Substitutions in a nanobody against a BolA family transcriptional regulator

The surface this nanobody covers is a patch of helices, loops and short stretches of strand on a BolA family transcriptional regulator from Bdellovibrionales. It mixes aromatic and small nonpolar side chains with charged ones.

Target sequence: MTIRESLQDKLTRHFAPVHLEIENESHMHATGPRAETHFRLVLVSPAFEGVGRVDRQRRVMALFDEERARGLHALTLRVLTPAEWEAVKDDFEMVSPACRGGSKHDKRK

Starting nanobody: QLQLVETGGGLVKPGGSLRLSCVVSGFTISDYAMAWVRQAPGKELEWVSTIYPYLDAANYEDSVRGRFTISTDNAKNTLYLQMSSLKPEDTAVYYCARFTGGPTPDRGRYDPWGQGTQVTVSS

Folding the sequences together gives this model.
């Protein structure tokens, strides 16, 4: 099981997310096409309703001790409720890295 | 293989209490979000409550908040719903289910489901 697959399994089981993004960013920090050291996560679940931002980060980060022992070095987390996600999801598309091509904001010209 | 079995339903007078149990086999409940969902006669399925054991957190539908308590016994791999101050409107078949996601709890996806247990609140 890859580190990416392990992240997806644990996040799905514990939080039953309505939206989950897992992007391997290791190419910015490590060598090799299969490095699994740096990830960016967007995790959307009703489980976080009433949970403060620091607690969300702490609880999610604590799941991955095994993955850290296997080489996971860093996670960048965005942890949201469904209501929070609905308020910002179009903005996520607009600010996505250029490697995915243009964004909706290109139409503002 | 995956199996959820609800028990504890029955006939109770308004103001009464019941505790529903859901015994789970085939997976460990503490690793998953778990829910109670009910269906009253002639009505759609209605989400009641979800527990997230890893967060030690729970959410409730507004009409049951303060009257119902969801909990687990991880050693027995069992999910509970303690129901108090029962009203005729609580009459329904109650299902336990593993919550897998969705835009809101009342539009959630669930797999697997239990067979349900009947709760009837009547004079």
């Amino acid at each position: 099981m890859t580190i990416r697959e392990s992240l997806q399994d644990k996040l799905t089981r514990h939080f039953a997310p309505v939206h989950l993004e897992i992007e391997n960013e290791s190419h910015m920090h490590a060598t090799g096409p299969r490095a699994e050291t740096h990830f960016r996560l967007v995790l959307v679940s009703p489980a976080f309703e009433g949970v403060g931002r620091v607690d969300r980060q702490r609880r999610v980060m604590a799941l991955f001790d095994e993955e850290r022992a296997r080489g996971l070095h860093a996670l960048t987390l965005r942890v949201l409720t469904p209501a929070e996600w609905e308020a910002v999801k179009d903005d996520f598309e607009m600010v996505s890295p250029a490697c995915r091509g243009g964004s909706k904001h290109d139409k503002r010209k | 293989q995956l199996q959820l079995v609800e028990t504890g339903g029955g006939l109770v007078k308004p103001g009464g209490s019941l505790r529903l149990s859901c015994v789970v086999s085939g997976f460990t409940i503490s690793d998953y979000a778990m829910a109670w969902v009910r269906q009253a006669p002639g009505k759609e399925l209605e989400w009641v409550s979800t527990i997230y054991p890893y967060l030690d957190a729970a959410n409730y539908e507004d009409s049951v908040r303060g009257r119902f308590t969801i909990s687990t016994d991880n050693a027995k791999n069992t999910l509970y719903l303690q129901m108090s101050s029962l009203k005729p409107e609580d009459t329904a078949v109650y299902y336990c289910a593993r919550f897998t996601g969705g835009p809101t709890p009342d539009r959630g996806r669930y797999d697997p489901w239990g067979q349900g247990t009947q709760v009837t609140v009547s004079s």

All structures here are predicted by computer, and every effect is calculated from the modelled interface rather than measured. Residues are numbered sequentially along each chain, not by an antibody scheme.

In the starting design, Asp31, Tyr32 and Ala33 of the binder's first recognition loop, CDR1, gather around target Arg13. Tyr52, Tyr54 and Leu55 of CDR2 cover the area around target Phe15, Ala47 and Arg59, while Phe99 of CDR3 rests on target Ala16 and Pro46. Each variant is compared with the baseline, the best design up to that point.

Variant 1. Y52F and Y54F together have a strongly negative predicted effect. In the baseline, binder Tyr52 rests on target Ala47, while Tyr54 lies against target His14, Phe15, Arg59 and Leu63 and hydrogen-bonds to the Arg59 backbone. Phenylalanine keeps each ring but lacks the hydroxyl, and the variant cannot be placed reliably. Losing the Tyr54 side-chain hydrogen bond is a plausible cause, though either substitution could be responsible.

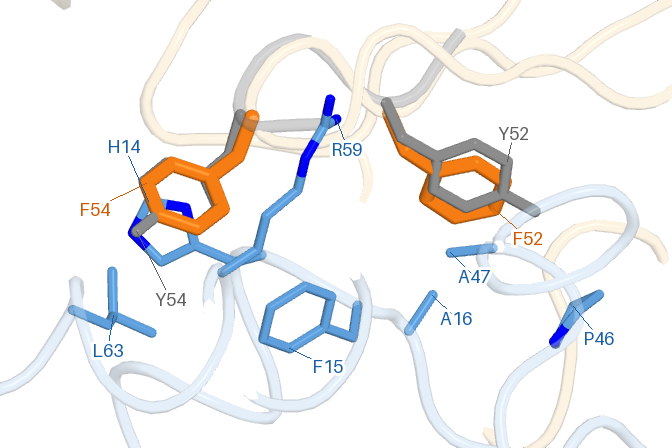
Y52F and Y54F, with old side chains in gray, new ones in orange, and target residues including Phe15, Ala47 and Arg59 in blue. The close-ups each come from a single predicted structure, whose polar contacts are dashed; some don't hold up in repeat predictions, and the text doesn't count them.

Variant 2. G101A, in CDR3, is predicted to bind better and becomes the baseline. The glycine only grazes target Ala16 and Pro17, and the alanine makes no consistent contact, although binder Asn59 gains a hydrogen bond to target Glu49. Local contacts do not explain the gain; alanine may help by making the loop less flexible.

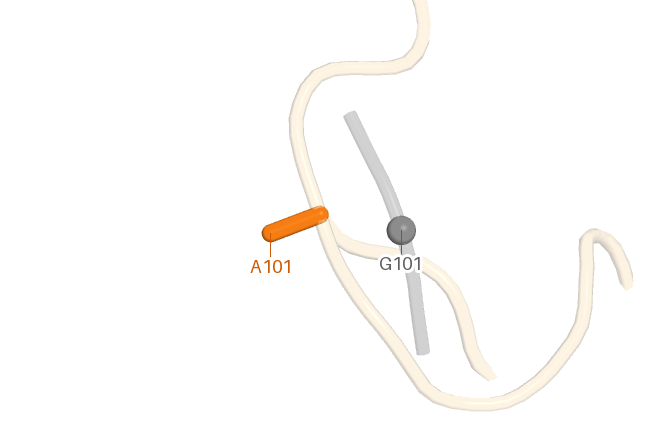
G101A, with the old binder laid onto the new pose and no target residue near enough to draw.

Variant 3. With Y54W, predicted affinity is far lower. Binder Tyr54 combines ring packing with hydrogen bonding to target Arg59, whereas the tryptophan variant has no dependable binding mode. The indole is probably too broad for this site, and its hydrogen-bond donor sits in a different place.

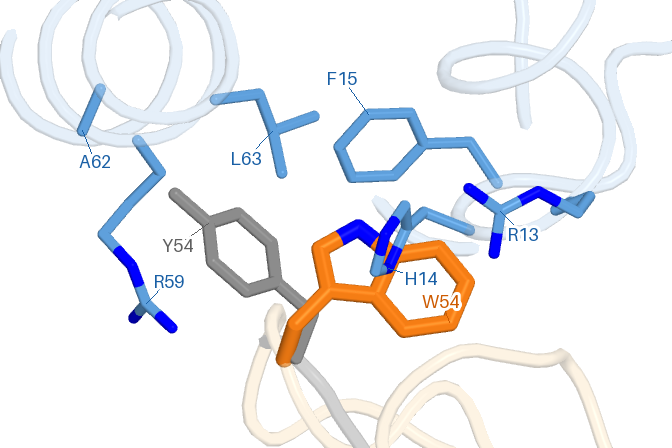
Y54W laid onto the baseline pose, near target His14, Phe15, Arg59 and Leu63.

Variant 4. Y32D is predicted to bind much worse. Binder Tyr32 lies against target Arg13, and with aspartate the model finds no convincing complex. An acid beside an arginine looks attractive, but this short side chain probably cannot replace the broad face that a ring offers.

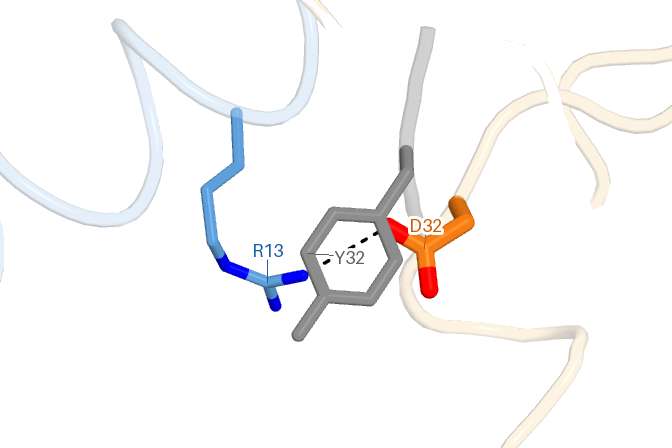
Y32D beside target Arg13.

Variant 5. Y54Q makes the nanobody far less likely to bind, by the model. Glutamine can form hydrogen bonds, but it lacks the ring that meets target His14, Phe15 and Leu63, and its own contacts cannot be established. Polarity alone appears insufficient here.

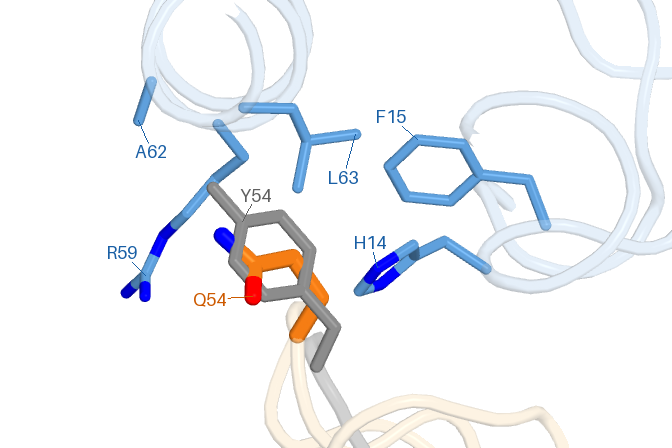
Y54Q among target His14, Phe15, Arg59, Ala62 and Leu63.

Variant 6. The predicted effect of N59Y, in CDR2, is strongly negative. Binder Asn59 touches target Pro46 and hydrogen-bonds to its backbone and to target Glu49. With tyrosine, the binder's position becomes uncertain, perhaps because a long aromatic side chain cannot reproduce the close polar contacts of a compact amide.

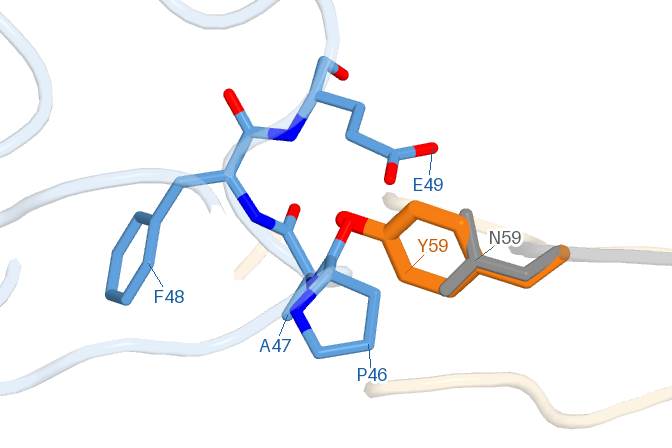
N59Y laid onto the baseline pose, near target Pro46, Ala47, Phe48 and Glu49.

Variant 7. Combining D31T with Y54F gives much lower predicted affinity. Binder Asp31, which forms a salt bridge with target Arg13 in the starting design, hydrogen-bonds to it through its backbone in this baseline. Threonine could in principle do likewise, but no trustworthy complex emerges. As in variant 1, suspicion falls on the missing Tyr54 hydroxyl, though the lost charge may also matter.

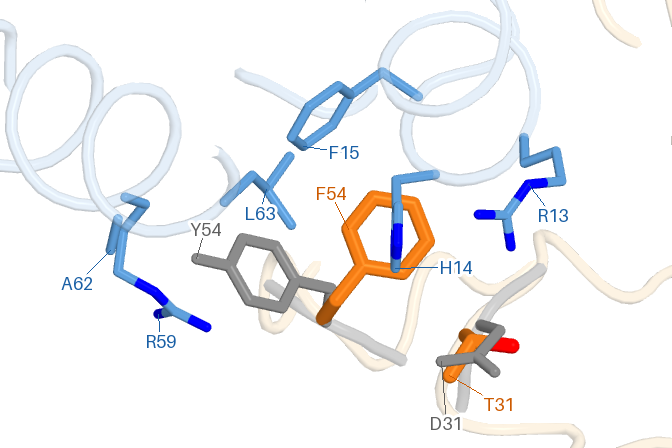
D31T and Y54F laid onto the baseline pose, near target Arg13, His14, Phe15 and Arg59.

Variant 8. L55Y with N59F is predicted to bind far worse. Binder Leu55 nestles among target Phe15, Ala47, Phe48 and Arg59, and the variant has no well-defined fit. Tyrosine may crowd that largely nonpolar site, while phenylalanine cannot make the hydrogen bonds of binder Asn59. Their effects cannot be separated.

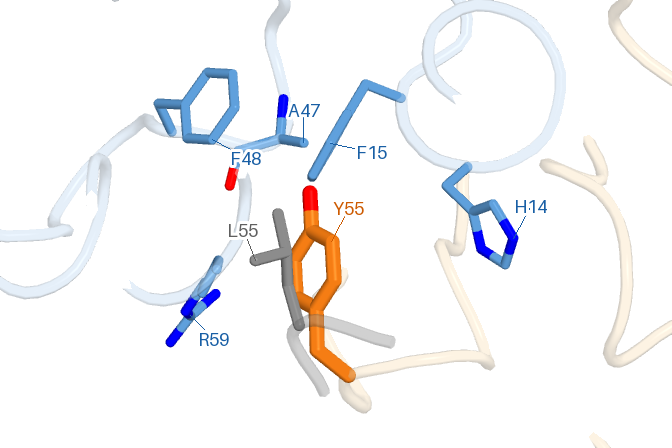
L55Y among target His14, Phe15, Ala47, Phe48 and Arg59.

Variant 9. L55K sharply lowers predicted affinity. The leucine's packing against target Phe15 and Phe48 gives way to an uncertain arrangement. Lysine would bring a positive charge into nonpolar surroundings beside target Arg59, which is probably costly on both counts.

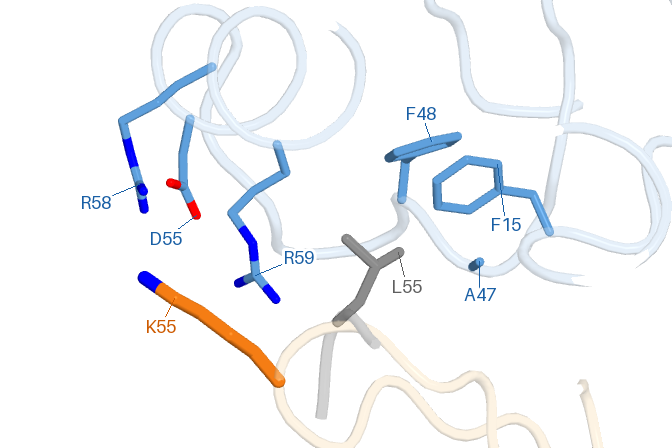
L55K laid onto the baseline pose, near target Phe15, Ala47, Phe48 and Arg59.

Variant 10. A nanobody carrying Y52F and N59Y is much less likely to bind, by the model. Binder Tyr52 touches target Phe15 and Ala47 in the baseline, and binder Asn59 bonds to Pro46 and Glu49, but the variant's contacts are unresolved. N59Y is already damaging alone, so this says little about the Tyr52 hydroxyl.

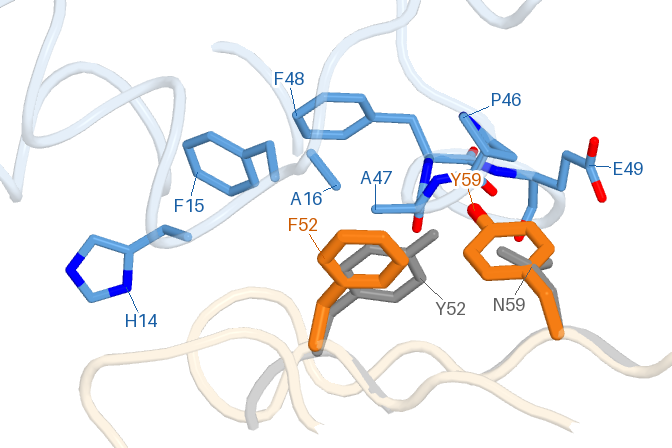
Y52F and N59Y laid onto the baseline pose, near target Phe15, Pro46, Ala47 and Glu49.

Variant 11. A57T has a positive predicted effect and joins G101A in the baseline. The CDR2 alanine merely brushes target Ala47, whereas threonine hydrogen-bonds to that residue's backbone. Binder Pro105 loses its contact with target Pro46, but the new bond seems to outweigh this, supplying a polar partner with little added bulk.

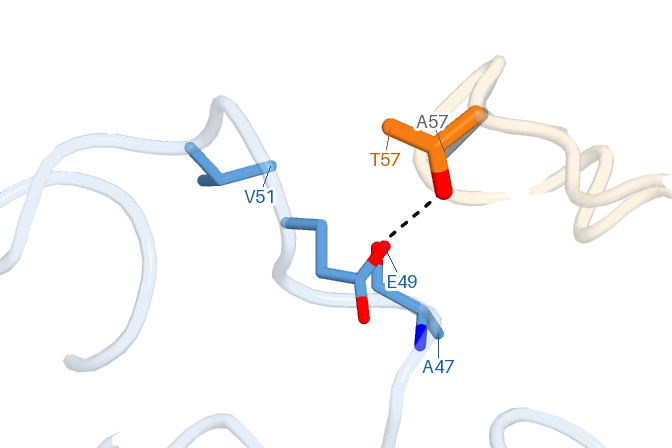
A57T beside target Ala47, Glu49 and Val51.

Variant 12. With L55R, the nanobody is predicted to bind much worse. Leucine fits between target Phe15, Ala47, Phe48 and Arg59, while arginine leaves the model without a reliable placement. The result echoes lysine and suggests that this site disfavors long, positively charged side chains.

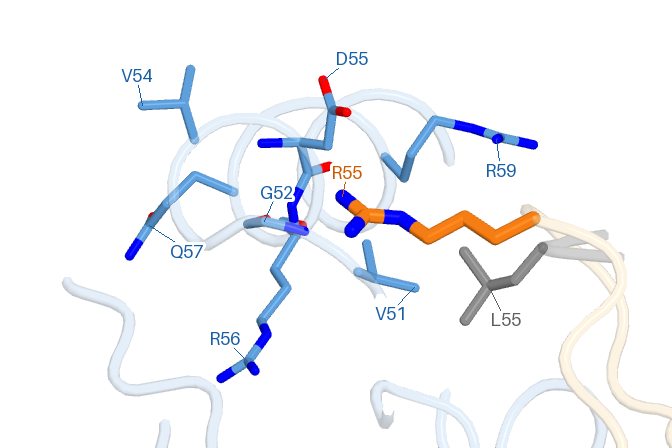
L55R laid onto the baseline pose, near target Val51, Val54, Asp55 and Arg59.

Variant 13. Predicted affinity is higher with F99R and P105I, and both CDR3 substitutions enter the baseline. Arg99 rests on target Ala16 as the phenylalanine does, and neither residue at position 105 holds a steady contact. Binder Pro103, however, now meets target Val18. The pair may reshape the loop, but neither can be credited alone.

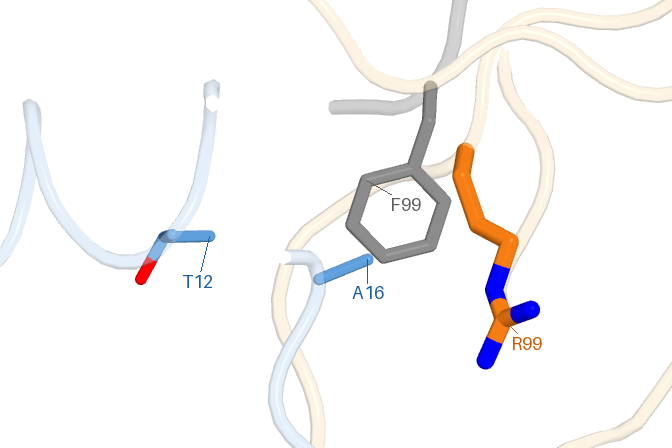
F99R beside target Thr12 and Ala16.

Variant 14. D31Y and Y52W have a large negative predicted effect. In the baseline, the backbone of binder Asp31 bonds to target Arg13, and Tyr52 lies on target Phe15 and Ala47. With both side chains enlarged, no credible complex forms in the model, possibly because one or both crowd the interface.

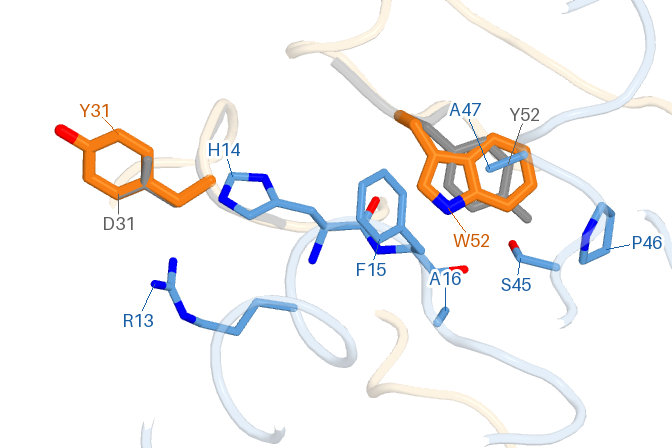
D31Y and Y52W laid onto the baseline pose, near target Arg13, Phe15, Pro46 and Ala47.

Variant 15. I29V leaves predicted affinity essentially unchanged, and the baseline keeps isoleucine. Neither side chain at this CDR1 position consistently reaches the target. Binder Pro103 loses its contact with target Val18 at no evident cost, which suggests that this contact alone does not explain variant 13.

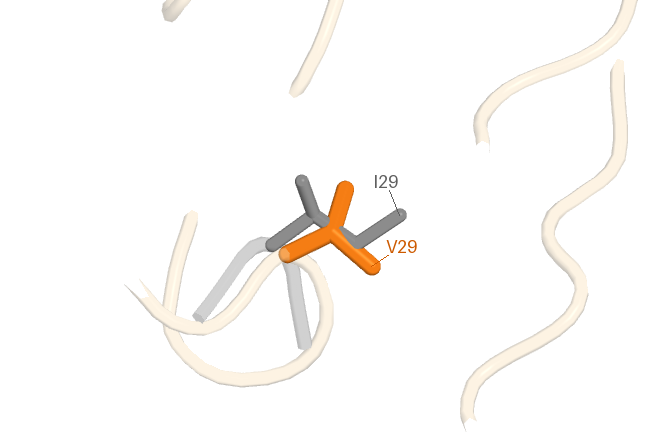
I29V, with no target residue near enough to draw.

Variant 16. L55W with T57I is predicted to bind far worse. Tryptophan may overfill the leucine's site by target Phe15 and Phe48, and isoleucine lacks the hydroxyl that threonine offers to the target Ala47 backbone. The variant's placement is unreliable, and either change could account for the loss.

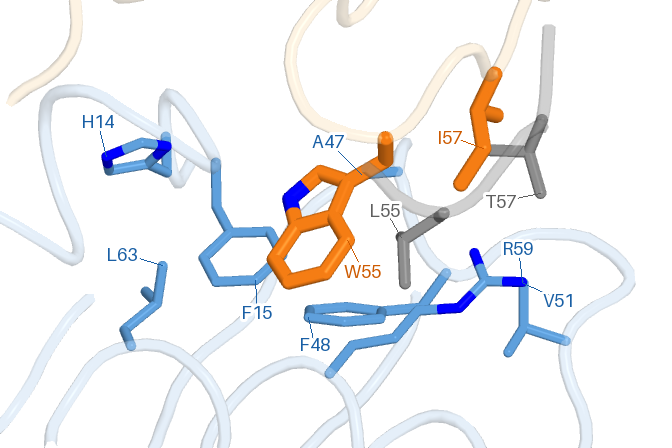
L55W and T57I near target Phe15, Ala47, Phe48, Val51 and Arg59.

The best design overall is variant 13, which carries A57T, F99R, G101A and P105I. It is predicted to bind far better than the start, with a confidently modelled interface.

Final nanobody: QLQLVETGGGLVKPGGSLRLSCVVSGFTISDYAMAWVRQAPGKELEWVSTIYPYLDTANYEDSVRGRFTISTDNAKNTLYLQMSSLKPEDTAVYYCARRTAGPTIDRGRYDPWGQGTQVTVSS

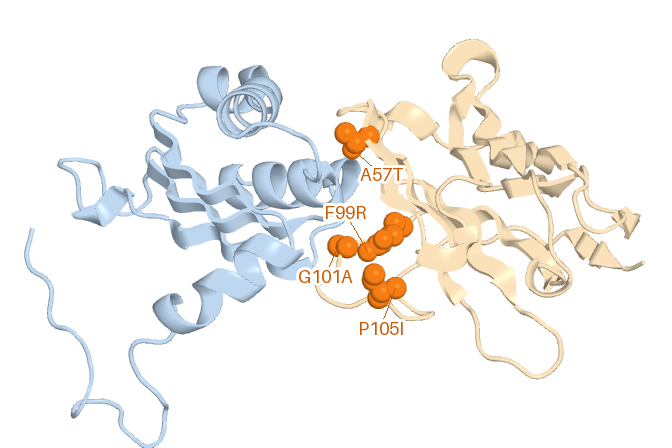
The final complex, with the target in pale blue, the binder in pale orange and side chains that differ from the start as orange spheres.

Against this target, the predictions favor a closely fitted CDR2. Binder position 54 suits tyrosine, whose ring packs while its hydroxyl reaches the target Arg59 backbone, and position 55 suits a medium-sized nonpolar leucine against target Phe15 and Phe48. Small polar side chains, Thr57 and Asn59, bond to the target backbone at Ala47 and Pro46. Binder Tyr52 adds packing, though it is never varied alone, and in CDR1 the ring of Tyr32 is preferred to an acid beside target Arg13.

CDR3 appears more adaptable: in the final model, Arg99, Ala101 and Pro103 touch target Ala16, Thr12 and Val18, respectively. The predictions argue against replacing binder Tyr54, placing a positive charge at position 55, or putting an aromatic ring at position 59. Larger side chains at positions 31, 52 and 55 also look unfavorable, although that evidence comes only from paired substitutions.